Side-chain replacements in a minibinder against a bacterial ribonuclease P protein

The target is the protein component of ribonuclease P from a Thermotogaceae bacterium: MKKHAFPKTQRLSKDSEFVQVLRRGKSIETPYFVLLYLENPYGNDRIGISVKKKFGNAVKRNRLKRWVREVFRTRGRRGKETGGAHFDMIILPRKKLSSRFEEMTFGEIAKPILECFEKVDRIARARDDAAHPILSE

The starting design is a 78-residue minibinder: ENIIEKEEIETPNHIIFLFITDSGDAYLIIYDKKKKDDDDDTEFYEFEFDEDVIIEIVRAIDGDPENLEFLKPYFKEN

Here is the predicted structure of the unmutated complex.
Amino acid sequence: MKKHAFPKTQRLSKDSEFVQVLRRGKSIETPYFVLLYLENPYGNDRIGISVKKKFGNAVKRNRLKRWVREVFRTRGRRGKETGGAHFDMIILPRKKLSSRFEEMTFGEIAKPILECFEKVDRIARARDDAAHPILSE
Amino acid sequence: ENIIEKEEIETPNHIIFLFITDSGDAYLIIYDKKKKDDDDDTEFYEFEFDEDVIIEIVRAIDGDPENLEFLKPYFKEN
Repeated sequence: MKKHAFPKTQRLSKDSEFVQVLRRGKSIETPYFVLLYLENPYGNDRIGISVKKKFGNAVKRNRLKRWVREVFRTRGRRGKETGGAHFDMIILPRKKLSSRFEEMTFGEIAKPILECFEKVDRIARARDDAAHPILSE
Repeated sequence: ENIIEKEEIETPNHIIFLFITDSGDAYLIIYDKKKKDDDDDTEFYEFEFDEDVIIEIVRAIDGDPENLEFLKPYFKEN
């Protein structure tokens, strides 16, 4: 069984780049996820997923990882309006999700996952507007 | 909600990050440098604290890495 045909260009591996997102990245919170993000120069978004062992057994943790990757993969058009800005991201499930995850279908969790990615896009657009020096004091 | 404080401590085998938000939530992320290609190598803890507890966490992170033992009562896993 092929577990995930997740291209290397979309995968944020555990190396020094993962650490840079932790070190330098900004965060957003949603009810189910914390997302860390950092602009990258590579021309595409990349995602890393961290799921602690207490989230559930290995089957549940791998299911969440697959579902996050699927949403990320199918959104691959997110950069079409950002003028080339792309992000390295780390997504972490919150405790609120772990208590409900077994009851949820892919359709039910895909929306909150996608909303995380959309929040990053909105923040990036707002930063472009704020890059003009209107607030120098 | 936004991060208002971020602290980092690096030890031989780990890098430890503490993030504190303007809502009073705190996140501790412990990155294991010696594990390779394993999605489960990062510990993530979230907790809600009063100001005194947050001060003790920041002191433990800024100080001796052995002070991380003080943090264990605030993590359900440790």

The target site combines helices bearing Asp15, Phe18, Val19, Leu22 and many basic residues, including Arg61, Lys65 and Arg69, with strands bearing Glu29, Val34, Ile49 and Leu92, and loop residues such as Val51, Lys52 and Arg94. All structures and binding changes described here are computational predictions, without confirmation by measurement. Every replacement is made in the binder, on the current lead, which is initially the starting design.

The predicted affinity of p.Glu1Leu comes out even with the current lead. Neither design has a reliable bound pose, so the loss of charge at this terminal loop position cannot be interpreted structurally. Glu1 stays.

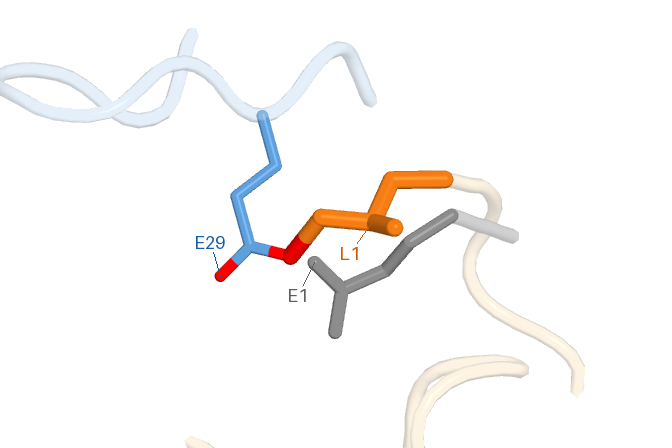
The p.Glu1Leu replacement near target Glu29, with the old side chain gray, the new one orange and the target blue. Dashes in these pictures mark polar contacts in a single prediction; the text counts only contacts that most of the models share.

Calculations indicate that p.Glu77Trp is neutral toward complex formation. With a large aromatic group in this loop near the other terminus, the binder's placement remains uncertain, and the lead is unchanged.

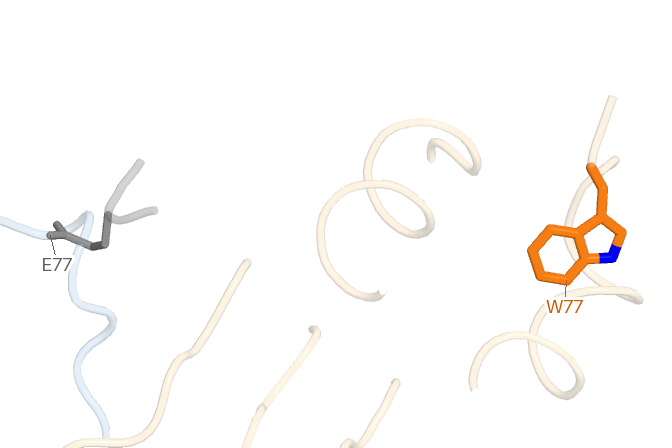
The p.Glu77Trp replacement, with the old binder laid onto the new pose and no target residue close enough to draw.

In the model, p.Lys76Pro seems to bind more strongly and becomes the current lead. A defined pose emerges, although Pro76 itself makes no persistent contact with the target. Proline may help indirectly, by stiffening its loop or removing a positive charge that a basic target would repel.

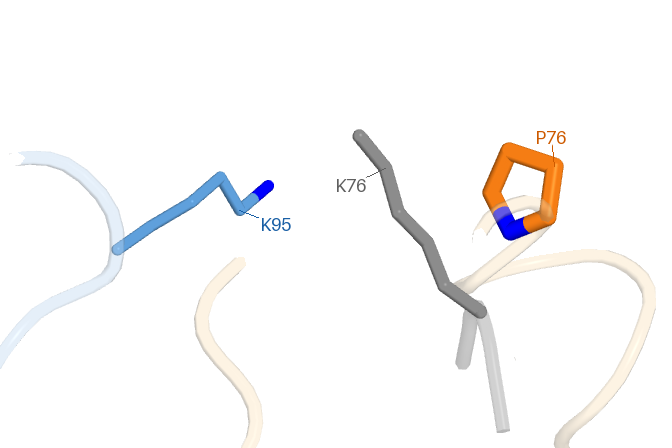
The p.Lys76Pro replacement and target Lys95.

If p.Tyr31Phe is introduced, the expected result is impaired binding. Tyr31, on the binder's third strand, hydrogen-bonds to target Asp15 and rests against Phe18, Val19 and Leu22. Phenylalanine lacks only the hydroxyl, yet the pose becomes uncertain, suggesting that this polar tip helps locate the ring.

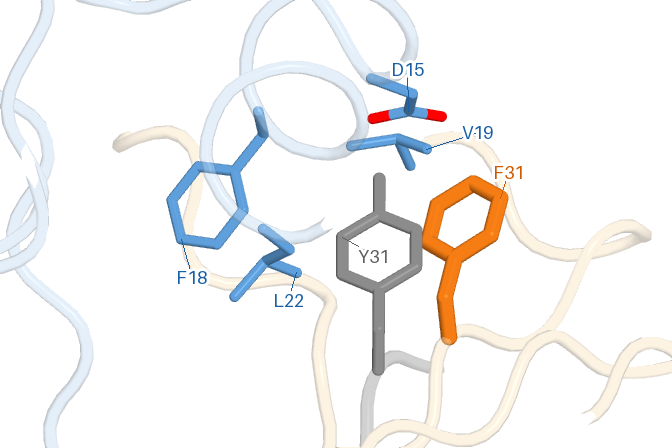
The p.Tyr31Phe replacement with target Asp15, Phe18, Val19 and Leu22.

For p.Tyr31Trp, computed affinity is diminished. Tryptophan lies against target Asp15, Phe18 and Val19 but gives up the hydrogen bond and the Leu22 contact, while binder Phe44 loses its packing with target Arg94. The larger ring apparently cannot reproduce the geometry of tyrosine.

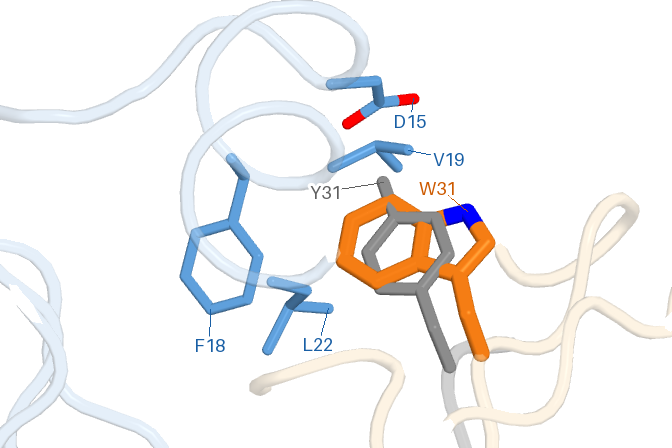
The p.Tyr31Trp replacement with target Asp15, Phe18, Val19 and Leu22.

The modelled affinity of p.Glu1Met comes out behind the current lead. Glu1 grazes target Ser27 and Tyr37, and methionine only Ser27. Elsewhere, binder Tyr31 loses its hydrogen bond to target Asp15, and binder Asp40 its salt bridge to target Arg61. The faint local contacts do not explain these changes.

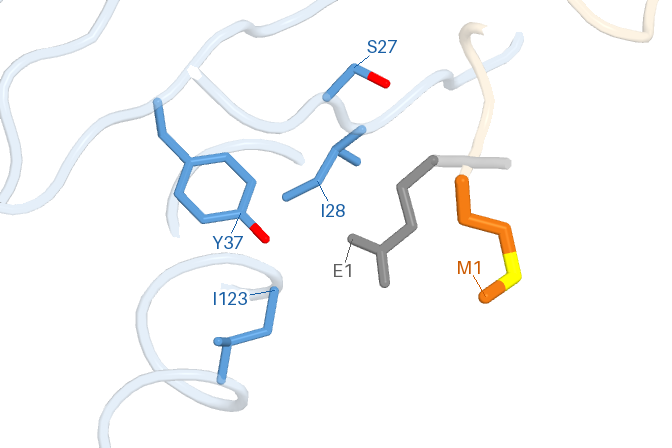
The p.Glu1Met replacement with target Ser27, Ile28, Tyr37 and Ile123.

Calculations indicate that p.Tyr27Arg strongly disfavors complex formation. Tyr27, also on the third strand, hydrogen-bonds to target Glu29 and packs against it and Val34. Arginine could in principle pair with the glutamate, but no dependable pose remains. The flat ring is probably needed, and nearby target Arg94 may repel a cation.

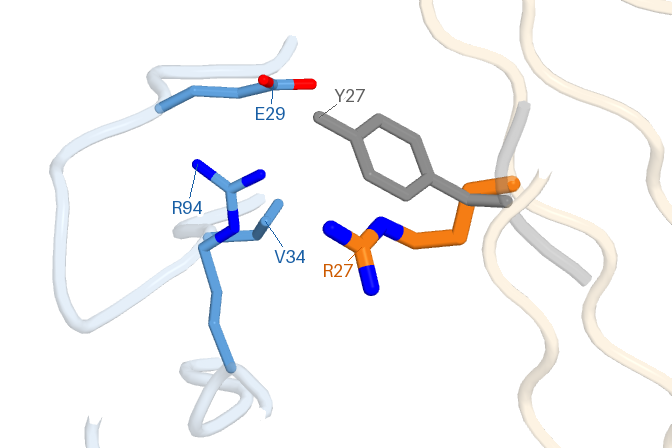
The p.Tyr27Arg replacement with target Glu29, Val34 and Arg94.

The p.Glu46Pro variant seems, by prediction, to bind less strongly. Glu46, on the fourth strand, lies along target Arg94, forms a salt bridge with it and hydrogen-bonds to the Lys95 backbone. With proline the pose is unresolved, plausibly because the carboxylate is gone and the strand distorted.

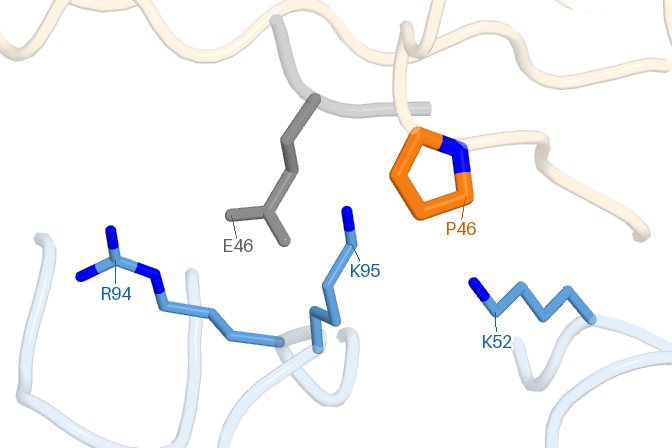
The p.Glu46Pro replacement with target Lys52, Arg94 and Lys95.

With p.Tyr31Lys, the predicted verdict is impairment. Lysine might complement target Asp15, but it has no ring to cover Phe18, Val19 and Leu22, and the model finds no secure placement. Alongside phenylalanine and tryptophan, this suggests that both the shape and the hydroxyl of tyrosine matter.

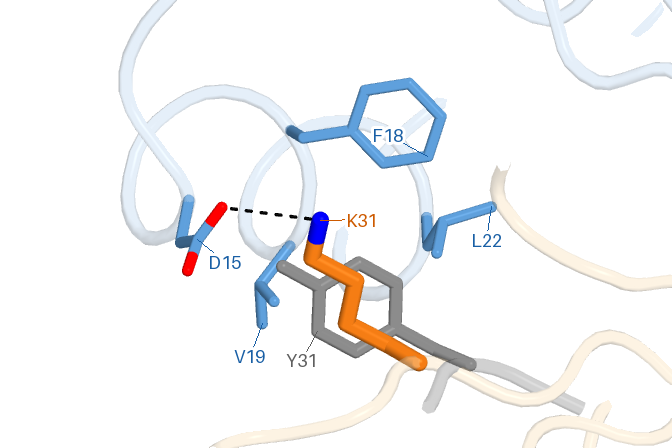
The p.Tyr31Lys replacement with target Asp15, Phe18, Val19 and Leu22.

Predicted affinity falls with p.Phe44Met. Phe44, on the fourth strand, sits against target Val34, Leu92 and Arg94, with a backbone hydrogen bond to Lys52. Methionine leaves the pose uncertain, so hydrophobicity alone seems insufficient. The lead still carries only p.Lys76Pro.

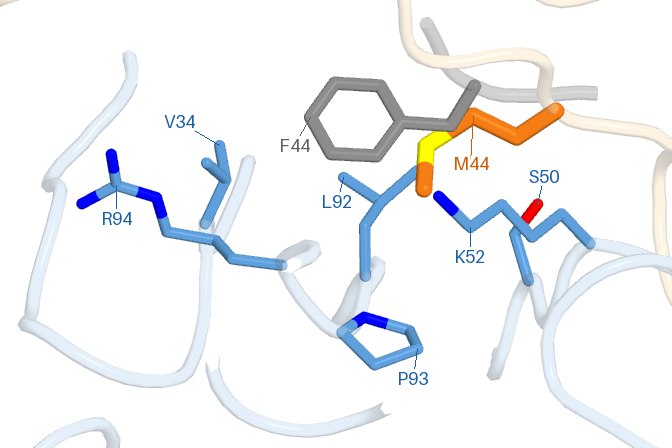
The p.Phe44Met replacement with target Val34, Ser50, Lys52, Leu92, Pro93 and Arg94.

The computed affinity of p.Asp38Pro/p.Asp39Glu comes out far ahead, and this variant becomes the current lead. In the binder's acidic loop, Asp38 only brushes target Lys65, while Asp39 packs against Lys65 and forms a salt bridge with Arg69. Pro38 instead rests on target Phe18. Glu39 keeps the salt bridge, packs against target Gly48 and Ile49, and hydrogen-bonds to the Ile49 backbone, while its own backbone pairs with that of Val51.

Elsewhere, binder Lys6 gains a hydrogen bond to the target Leu22 backbone, and binder Asp41 a salt bridge to target Lys53. These gains appear to outweigh the loss of the Tyr31 hydrogen bond and of binder Ile15 packing on target Val19. Proline may shape the loop while the longer acid reaches farther into the site, but neither replacement can be credited alone.

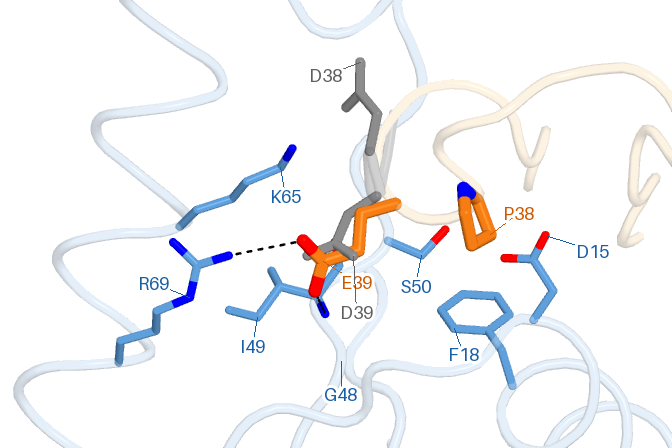
The p.Asp38Pro/p.Asp39Glu replacements with target Asp15, Phe18, Gly48, Ile49, Ser50, Lys65 and Arg69.

Calculations indicate that p.Asp40Pro greatly disfavors complex formation. In the same loop, Asp40 forms salt bridges with target Arg61 and Lys65. Pro40 forfeits both and contacts target Phe18, which Pro38 leaves. Glu39 loses its backbone pairing, and binder Lys35 approaches the like-charged target Lys53. Recovery of the Ile15 packing and Tyr31 hydrogen bond does not compensate for what looks like a displaced loop.

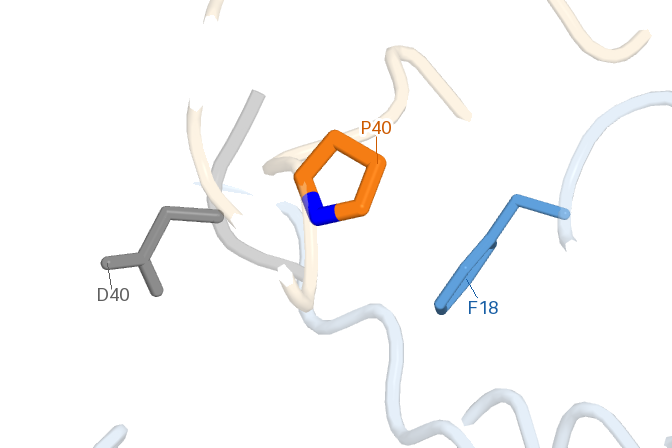
The p.Asp40Pro replacement and target Phe18, with the old binder laid onto the new pose.

The p.Thr21Met variant appears in the model to bind more strongly and becomes the current lead. Thr21, on the second strand, hydrogen-bonds to and packs against target Glu29. Methionine drops the hydrogen bond but spans both Glu29 and Ser27. Binder Tyr31 regains its bond to target Asp15 and packs there, releasing Leu22, while binder Glu8 loses packing with target Arg23 and binder Tyr27 a hydrogen bond to target Arg94. Broader coverage of the target strand may account for the net gain.

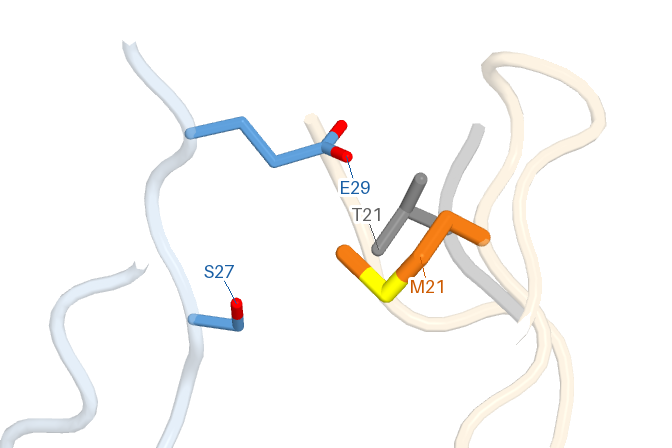
The p.Thr21Met replacement with target Ser27 and Glu29.

If p.Phe44Met is introduced into this lead, weaker binding is expected. Methionine keeps the contacts with target Val34 and Leu92 and adds Arg94, but loses the backbone bond to Lys52. Despite gains at binder Glu8, Asp25 and Tyr27, the Glu39 backbone pairing, the Asp40 bridge to target Arg61 and the Tyr31 packing on target Phe18 disappear. Both backgrounds suggest that the rigid ring helps position the binder.

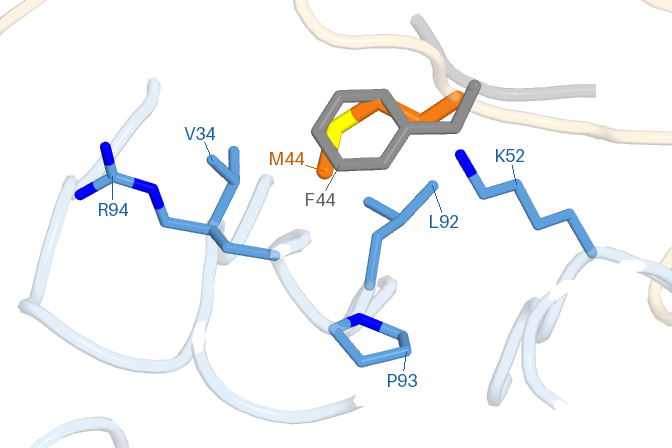
The p.Phe44Met replacement with target Val34, Lys52, Leu92, Pro93 and Arg94.

For p.Glu1Met in this lead, predicted affinity is greatly diminished. Both side chains skim target Ser27, Ile28 and Glu29, and only glutamate reaches Lys119. Lost electrostatic attraction is conceivable, but leucine was neutral in the starting design, and such light contacts do not explain the size of the effect.

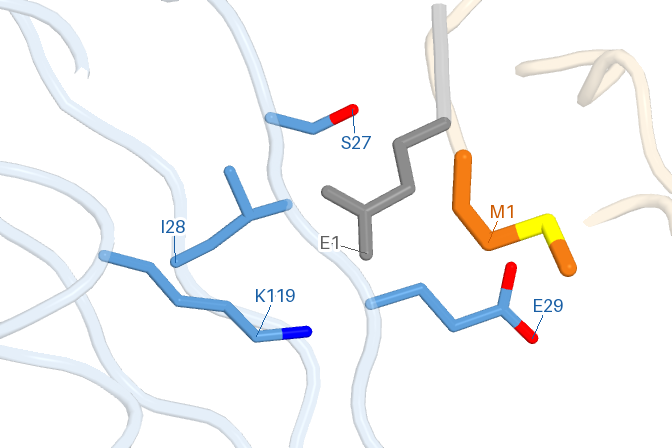
The p.Glu1Met replacement with target Ser27, Ile28, Glu29 and Lys119.

The modelled affinity of p.Glu39Arg comes out far behind the current lead. The glutamate's contacts with target Gly48, Ile49, Val51 and Arg69 all vanish. Arginine instead hydrogen-bonds to the target Leu12 backbone, rests on Phe18 and bonds through its own backbone to Ser50. Binder Phe19 leaves target Leu36, and binder Tyr31 leaves target Asp15. Charge reversal beside Arg69 probably drives the side chain away.

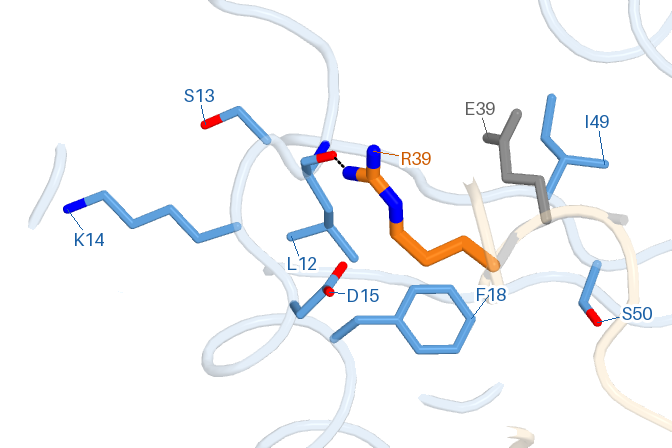
The p.Glu39Arg replacement with target Leu12, Ser13, Lys14, Asp15, Phe18, Ile49 and Ser50.

The best design is therefore p.Thr21Met/p.Asp38Pro/p.Asp39Glu/p.Lys76Pro, with a confidently modelled interface and predicted binding far better than at the start: ENIIEKEEIETPNHIIFLFIMDSGDAYLIIYDKKKKDPEDDTEFYEFEFDEDVIIEIVRAIDGDPENLEFLKPYFPEN

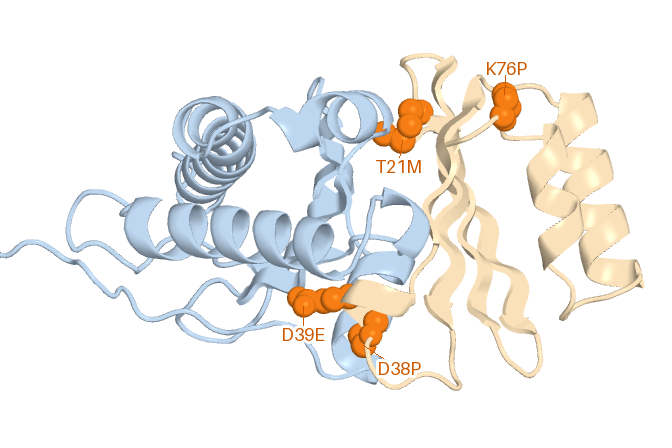
The final complex, with the target pale blue, the binder pale orange and side chains that differ from the start as orange spheres.

The predictions favor a binder that covers this target's hydrophobic patches with rings and meets its basic residues with acids. Tyrosine suits binder position 31, against target Asp15, Phe18 and Val19, and position 27, against target Glu29 and Val34. Phenylalanine suits position 44, over target Val34 and Leu92, and methionine position 21, across target Ser27 and Glu29. Binder Ile15, Phe17, Phe19 and Ile29 add nonpolar packing, though they were not varied.

The favored loop combines Pro38 on target Phe18, Glu39 at target Ile49 and Arg69, and Asp40 between target Arg61 and Lys65. Binder Glu46 pairs with target Arg94, and Pro76 helps without steady contact. The predictions argue against positive charge at positions 27, 31 and 39, proline in place of the acids at 40 and 46, other aromatics at 31, and methionine at 1 or 44.